# Reshaping an antibody interface against an ArnR1-like protein

The target is an ArnR1-like winged helix-turn-helix domain-containing protein.

Target sequence: MSRSNRGKYQSIEKILYLANQDKMLNVSVRESEGTDLNNRVNLLLDSNCLEFVKNNGEDKFYKTTKKGKVKLLKMQIKVRKEMGKPTDIHEFELEELLES

Starting antibody Fv, numbered sequentially along each chain: VH: EVQLLESGGGLVRPGGSLRLSCAASEFNFSEAAMVWVRQAPGKGLEWVSAIRGSGGRTYYADSVKSRFTISRDNSKNTLYLQMNSLRAEDTAVYYCARLRFFNGILTLLWGRGTLVTVSS VL: QSVLTQPPSVSAAPGQKVAVSCSGSSSNFGKYSFSWYQQLPGTAPKLLIYDDDERASGIPDRFSGSKSGTSATLGITGLQTGDEADYYCGTVDFSTFRLVFGGGTRLTVL

Predicted complex (target, then binder):
Amino acid sequence: MSRSNRGKYQSIEKILYLANQDKMLNVSVRESEGTDLNNRVNLLLDSNCLEFVKNNGEDKFYKTTKKGKVKLLKMQIKVRKEMGKPTDIHEFELEELLES
Amino acid sequence: EVQLLESGGGLVRPGGSLRLSCAASEFNFSEAAMVWVRQAPGKGLEWVSAIRGSGGRTYYADSVKSRFTISRDNSKNTLYLQMNSLRAEDTAVYYCARLRFFNGILTLLWGRGTLVTVSS
Amino acid sequence: QSVLTQPPSVSAAPGQKVAVSCSGSSSNFGKYSFSWYQQLPGTAPKLLIYDDDERASGIPDRFSGSKSGTSATLGITGLQTGDEADYYCGTVDFSTFRLVFGGGTRLTVL
Repeated sequence: MSRSNRGKYQSIEKILYLANQDKMLNVSVRESEGTDLNNRVNLLLDSNCLEFVKNNGEDKFYKTTKKGKVKLLKMQIKVRKEMGKPTDIHEFELEELLES
Repeated sequence: EVQLLESGGGLVRPGGSLRLSCAASEFNFSEAAMVWVRQAPGKGLEWVSAIRGSGGRTYYADSVKSRFTISRDNSKNTLYLQMNSLRAEDTAVYYCARLRFFNGILTLLWGRGTLVTVSS
Repeated sequence: QSVLTQPPSVSAAPGQKVAVSCSGSSSNFGKYSFSWYQQLPGTAPKLLIYDDDERASGIPDRFSGSKSGTSATLGITGLQTGDEADYYCGTVDFSTFRLVFGGGTRLTVL
């Protein structure tokens, strides 16, 4: 995620990408209510694109749901088509998710 | 981290049968596509078979079609390869591997392999 | 028949560089994402490069990948004796869900 990835993509796409990693998305429990990150996480929880996994006392951990993975892949396909990059893996992964 | 451990290899006569197992840990097995790849002694890698995470779709190389059956038991995190009507040319190290589709990234993570020798 | 052709062997001295090619004949070559695997003697293959040019976790930047026309290339600089291995390119044809590997290239560091 190198292009325009600071503000906007740390919003929805970046959060979904990070939470879909094996280590999941971790958010400090010190993170105050009202931060942009906290608000976007709550939005994605409410839309069932993220789910809460655990709290270890220092961090809350979230992972991307099936719905969130679909949303992420559609965003990635759009960007890669604009760049002329292969989308075969993304399209197949999307097909796999929709058939399950 | 992610671990794949094959077992069930050994010596078998031509025409015989053998069942390979692959125990998986440290990842969500039911969501992962799994493959078998073999390597005859001194030779290159040859894809053998694949199975989607749900187990609903299976795929085979022409060289093994109708003789080999890939399957999985998601409740035991185990992948299987049933090999029937074995031939000398099936002699190889058999690797199981995780074919991961992750954030639009495809990776293949390999087990350590199990040796199958088909000889009279 | 395999559509991915690799030279059987390449060699160079320690500290030098090599390129390993992976050639196909398909007009759709550019639509596939290619990976590279290293197989050290007596071990299982290990992922080096995915998505044509992205290094796997823990792979030093002296390993690089590229793709142009009907050829994918693995580049290795600063050769070390520990780099002696077989190297395979690979891809997936999702229309048939077939994994395809090149024949492999043996790297010797002299």

Every structure and binding effect here is a computational prediction, and none comes from an experiment.

## The heavy CDR3 loop and light CDR1

What happens with heavy R100->Y + F102->H? Predicted affinity stays about level, so the starting design remains the running best. R100 forms a salt bridge with target D22, whereas tyrosine finds no steady partner. F102 rests against target N20 and Q21, and histidine instead hydrogen bonds to the N20 backbone. The changes may offset each other, or both may matter little.

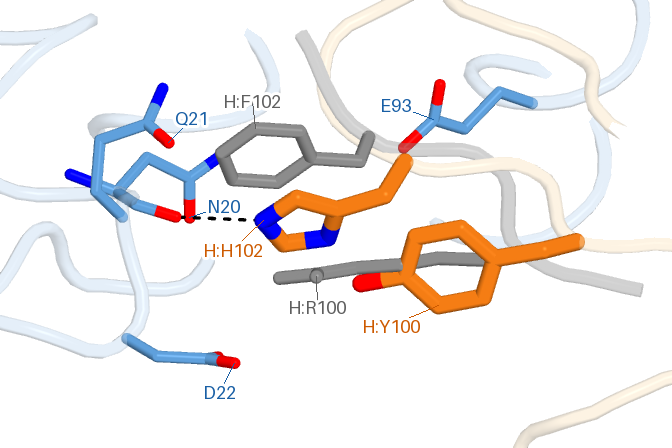
Heavy F102->H + R100->Y near target N20, Q21 and D22, with old side chains in gray, new ones in orange and target residues in blue. These views use one predicted model apiece and draw its polar contacts as dashes; the discussion ignores those that don't recur across predictions.

How does light S33->D fare? It is expected to hurt. The serine sits against target I89, and with aspartate the model cannot place the antibody reliably. A negative charge is plausibly unwelcome beside hydrophobic I89 and acidic D88.

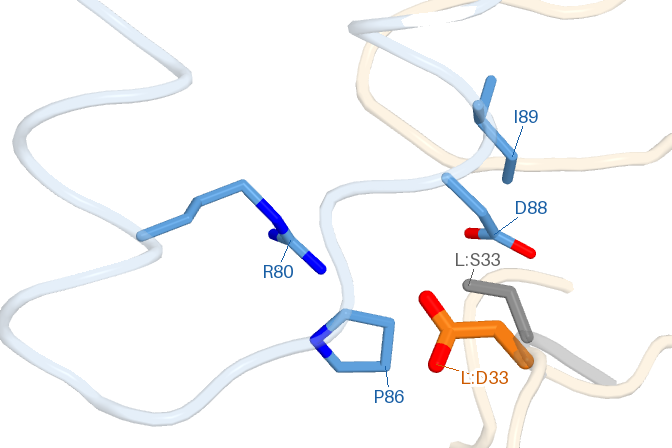
Light S33->D, laid onto the earlier pose, near target D88 and I89.

What about heavy F102->Y + light S33->G? Computed binding goes down sharply, and no dependable binding mode emerges. Tyrosine adds a hydroxyl to the ring that meets target N20 and Q21, while glycine removes the side chain next to target I89. Either could be responsible.

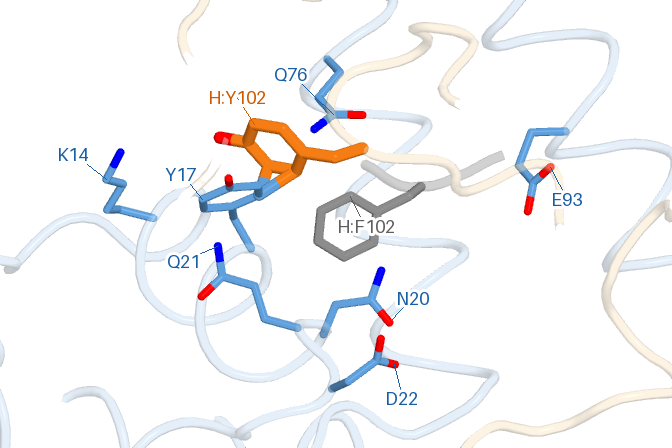
Heavy F102->Y with target Y17, N20 and Q21 among the surrounding residues.

## Heavy CDR2 and the rim near P86

What comes of heavy R52->K + R100->H + F102->H + light Y32->F? Predicted affinity rises substantially, and this variant becomes the running best.

Like the arginine, heavy K52 lies against target F92 and E96 and pairs with the charge of E96, but its link to E99 is gone, as is that of heavy R57. Heavy H100 gives up the D22 salt bridge. Heavy H102 both leans on target N20 and hydrogen bonds to its backbone. Light position 32 only grazes target P86 and D88 with either ring. With several salt bridges lost, the contacts do not readily explain the gain, and no single swap can claim it.

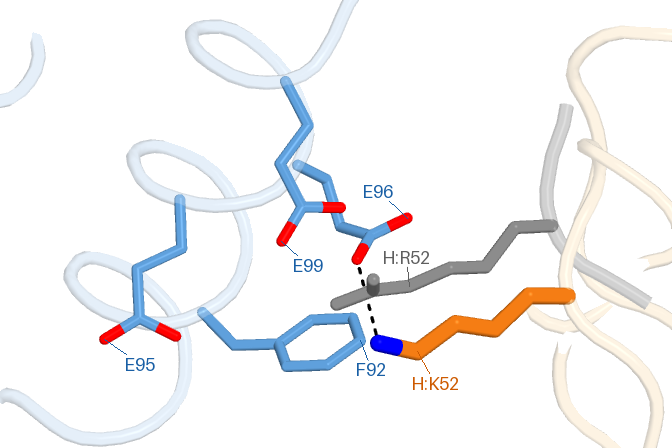
Heavy R52->K beside target F92, E96 and E99.

What does light F32->R do? The calculation favors it, making it the new running best. Arginine still only brushes target P86 and D88, but neighboring light S33 gains a backbone hydrogen bond to D88. A long, positive side chain may suit this acidic edge and help the loop settle, even without a salt bridge of its own.

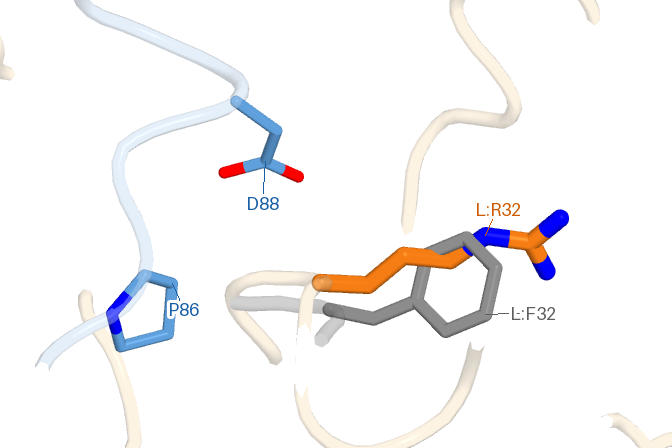
Light F32->R near target P86 and D88.

## The center of the interface and its neighbors

How does the model treat heavy F101->Y + N103->Q + G104->V + light F94->Y? This variant is much less likely to bind, by the model, and the antibody shifts on the target.

In the running best, heavy F101 covers target I89, F92 and E93. Heavy N103 hydrogen bonds to target N20 and the Y17 backbone, and uses its own backbone to reach Q76 and E93. The backbone of heavy G104 bonds to target H90 and E93. After the swaps, these positions hardly engage, although light Y94 keeps the old contacts with target D88, I89 and F92. New salt bridges, from heavy E31 to target K69 and heavy R98 to target D22, apparently cannot replace that close fit.

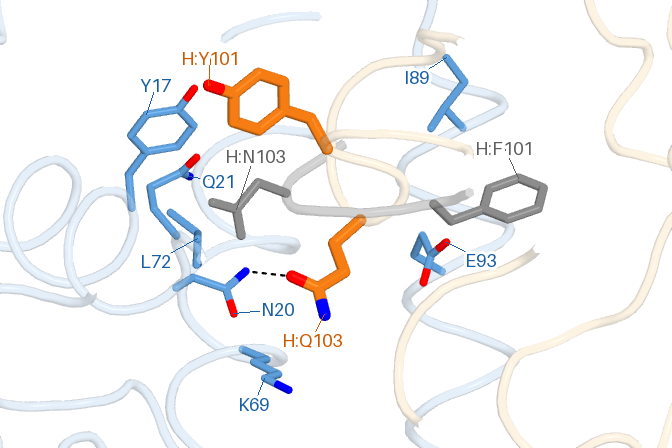
Heavy N103->Q + F101->Y with target Y17, N20, I89 and E93.

What follows from heavy H102->L? Predicted affinity falls steeply. Histidine lies against target N20 and bonds to its backbone, while leucine merely skims N20, Q21 and E93. Leucine has neither a flat ring nor a polar group, so both shape and hydrogen bonding may contribute at this polar helix end.

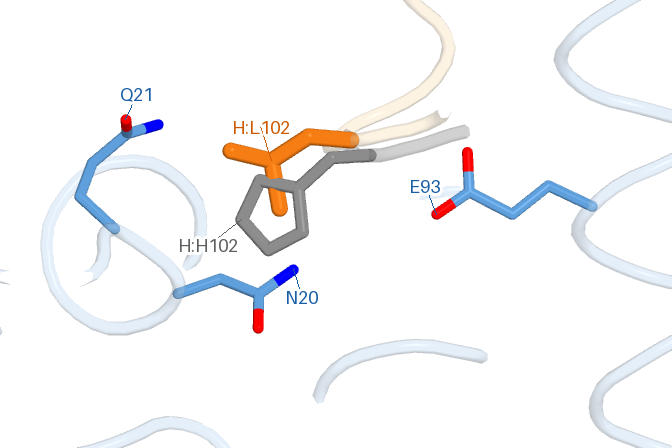
Heavy H102->L near target N20, Q21 and E93.

Where does light R32->T lead? Computed binding drops a long way. Both residues make only glancing contact with target P86 and D88, yet heavy G104 loses its backbone hydrogen bond to target H90. The local contacts don't account for so large an effect. Threonine is uncharged and shorter than the other residues tried here, so it may support the surrounding loops less well.

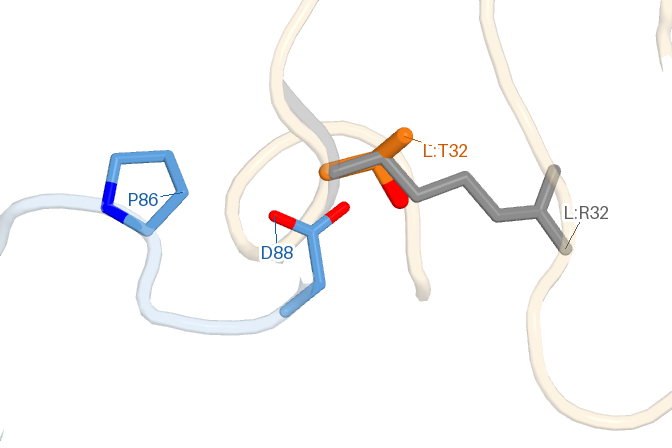
Light R32->T near target P86 and D88.

What is the effect of heavy F101->S + light F94->H? The calculation strongly disfavors the pair and yields no trustworthy arrangement of the complex. Both phenylalanines press against target I89 and F92. Smaller, more polar replacements probably leave that hydrophobic patch poorly covered, though their separate effects are unknown.

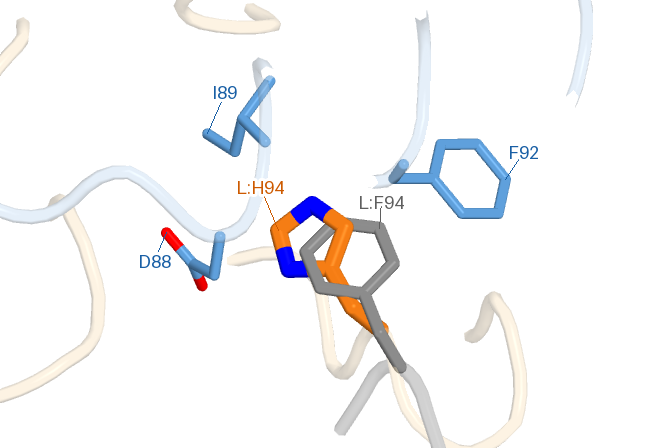
Light F94->H beside target D88, I89 and F92.

And heavy I105->D? The swap is expected to hurt binding. Isoleucine sits at the fringe of target Y17, I89 and E93, and aspartate makes a new hydrogen bond to Y17. That bond may not repay the cost of stripping water from a charged group close to acidic E93.

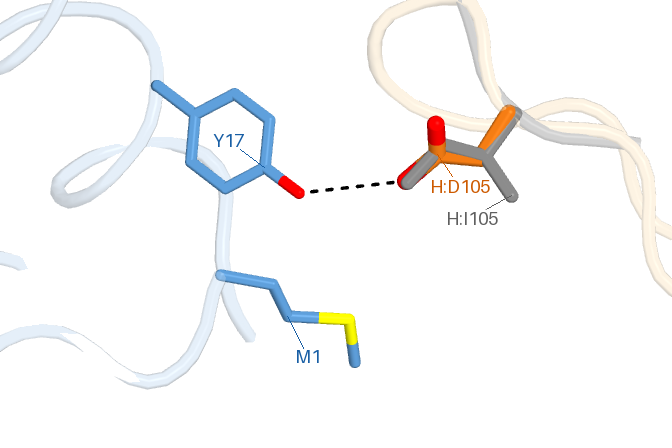
Heavy I105->D with target M1 and Y17.

## The acidic helix and the loops facing it

What changes with heavy A33->N + G55->N? Computed binding goes up, and the pair joins the running best. Neither original residue has a steady target contact. Now heavy N33 hydrogen bonds to target E96, while heavy N55 just reaches E99.

Their neighbors adjust too. Heavy K52 moves its salt bridge from E96 to E99, and heavy S54 settles against E96 and hydrogen bonds to E99. Neutral hydrogen bond donors seem well suited to this row of glutamates, although the credit belongs to the swaps together.

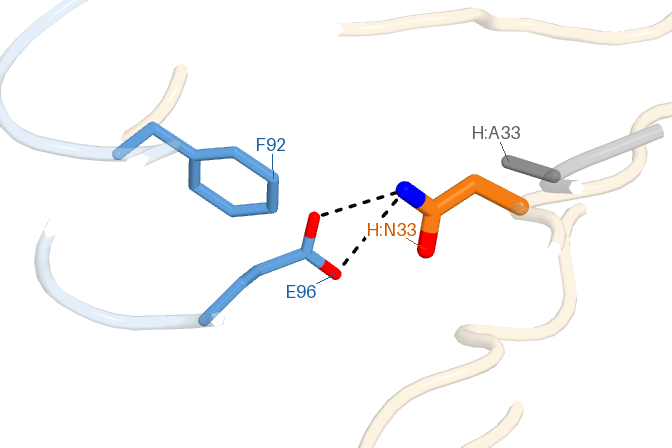
Heavy A33->N near target F92 and E96.

How about heavy K52->D + N103->D + I105->T + light S33->T? Predicted affinity falls heavily, and the model finds no convincing placement. Aspartate at heavy 52 reverses the charge that paired with target E99. At heavy 103, it removes the amide's hydrogen bond donor from beside target Y17 and N20. The threonines alter a marginal contact at heavy 105 and a serine, light S33, that bonds to target D88. The added negative charge is a reasonable suspect, but it is not tested separately.

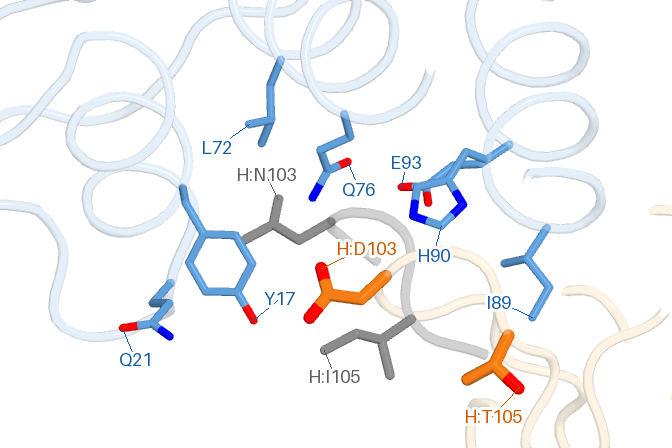
Heavy N103->D + I105->T, laid onto the earlier pose, near target Y17, Q76, H90 and E93.

What do heavy F101->Y + L106->F bring? By the model, binding becomes far less likely. Heavy F106 contacts target I89 as the leucine did, but heavy Y101 loses F92 and scarcely meets I89 and E93. Heavy N33 also loses its hydrogen bond to target E96, while heavy K52 regains a salt bridge there. The extra bulk from either swap may keep the loop from seating closely.

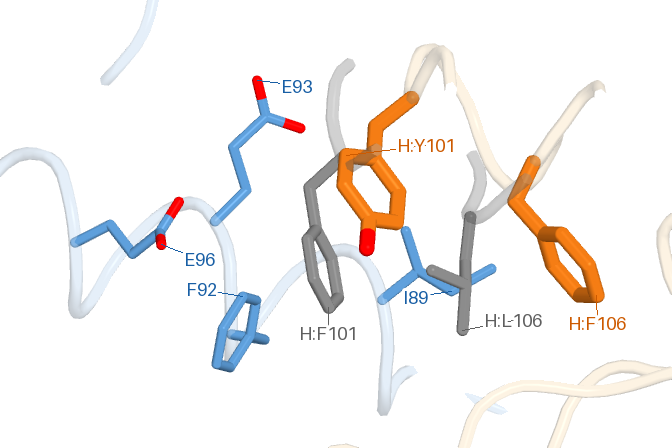
Heavy F101->Y + L106->F beside target I89, F92, E93 and E96.

What results from heavy N103->Q + G104->S? The pair is expected to hurt considerably, despite keeping many contacts. Glutamine still bonds to the target's Y17 backbone, and serine bonds to target Q76, H90 and E93. However, position 103 loses its hydrogen bonds to N20, Q76 and E93, and heavy H102 lets go of N20 altogether. The compact asparagine and glycine pair seems to fit this site in a way that larger residues do not.

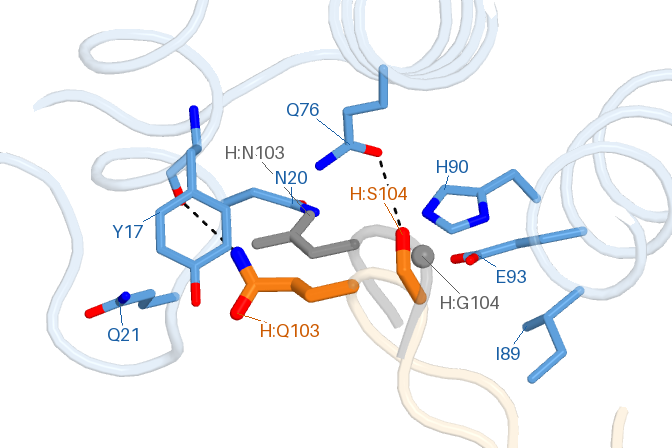
Heavy N103->Q + G104->S among target Y17, N20, Q76, H90 and E93.

## Around the edges and across the interface

Does light G30->D make a difference? Computed binding is essentially unchanged, and the running best keeps its glycine. Either residue lies at the very edge of target P86, so the added charge probably stays in solvent.

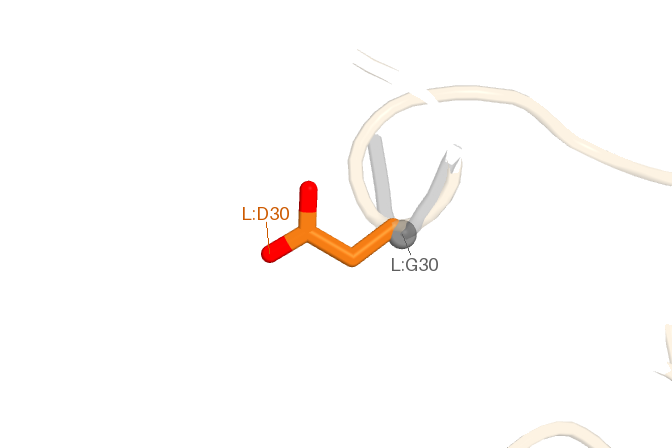
Light G30->D, with no target residue close enough to be drawn.

What happens with heavy K52->R + S54->K? The calculation shows no real preference, so neither swap is kept. Arginine stays against target F92 and forms salt bridges with both E96 and E99. Lysine at 54 gives up serine's hydrogen bonds to those glutamates and hardly reaches them. More positive charge is evidently not enough, perhaps because the gain and loss cancel.

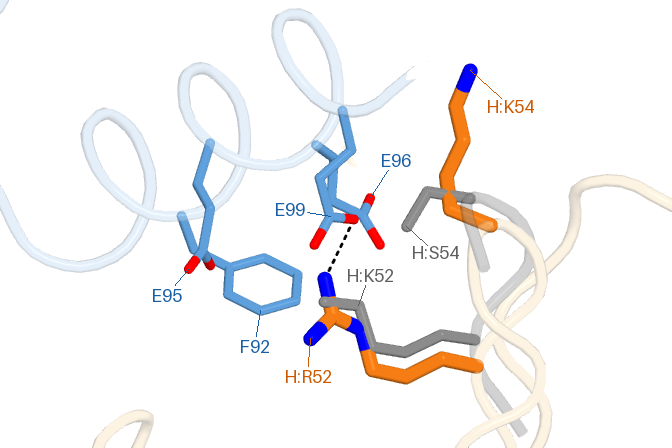
Heavy K52->R + S54->K near target F92, E96 and E99.

How do heavy N33->E + F101->N + I105->T + light D52->E turn out? They are strongly disfavored by the calculation. Heavy E33 loses the hydrogen bond to target E96, as one might expect between like charges. Heavy N101 retains target I89 and bonds to E93 but leaves F92, and heavy K52 loses both F92 and E99. Heavy position 105 and light position 52 remain peripheral. Salt bridges appear to target K69, D22 and K85, but they seem a poor trade for the hold on the helix.

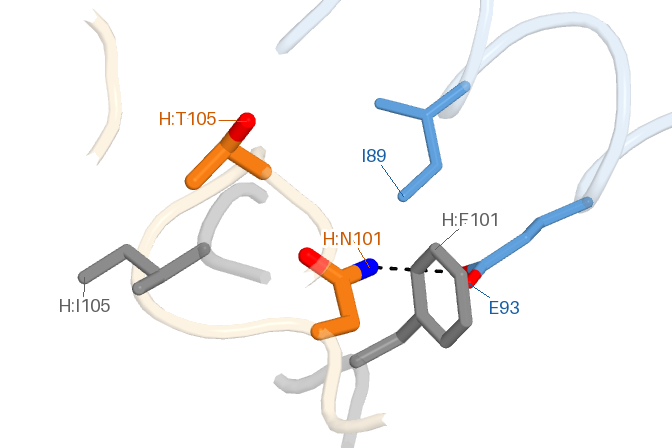
Heavy F101->N + I105->T near target I89 and E93, with the old binder laid onto the new pose.

## What this target wants

The best design overall carries heavy A33->N + R52->K + G55->N + R100->H + F102->H + light Y32->R. Its predicted binding is much stronger than that of the start, and the model is confident in its interface.

Its sequence is: VH: EVQLLESGGGLVRPGGSLRLSCAASEFNFSEANMVWVRQAPGKGLEWVSAIKGSNGRTYYADSVKSRFTISRDNSKNTLYLQMNSLRAEDTAVYYCARLHFHNGILTLLWGRGTLVTVSS VL: QSVLTQPPSVSAAPGQKVAVSCSGSSSNFGKRSFSWYQQLPGTAPKLLIYDDDERASGIPDRFSGSKSGTSATLGITGLQTGDEADYYCGTVDFSTFRLVFGGGTRLTVL

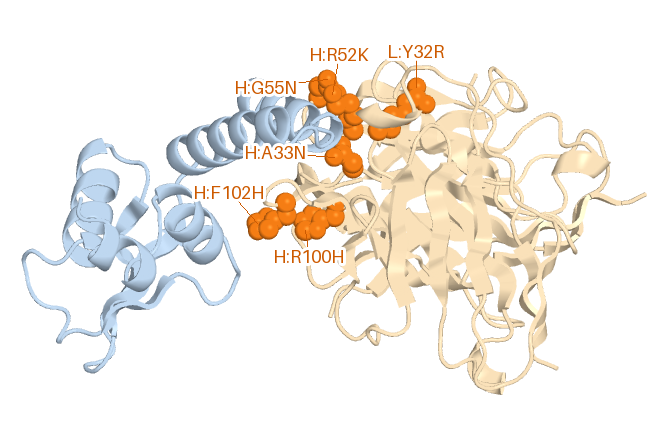
The whole final complex, with the target in pale blue, the binder in pale orange and side chains that differ from the start as orange spheres.

The predictions favor a hydrophobic cover over target I89 and F92, supplied by heavy F101 and L106 and light F94 and F97. Every variant that replaces heavy F101 loses predicted affinity, though always alongside other swaps.

Next to that patch, they favor a closely fitted polar turn: heavy H102 against target N20, heavy N103 reaching Y17, N20, Q76 and E93, and heavy G104 offering its backbone to H90 and E93.

Target E96 and E99 are best met, in the model, by hydrogen bond donors at heavy N33 and S54 and a positive side chain at heavy 52. Near target D88, the calculation prefers arginine at light 32 and serine at light 33, while light D51 pairs with target R80.

The predictions argue against aspartate at light 33 or heavy 105, leucine at heavy 102, threonine at light 32, and enlarging the heavy N103 and G104 pair. They also discourage trading the central fit for outlying salt bridges.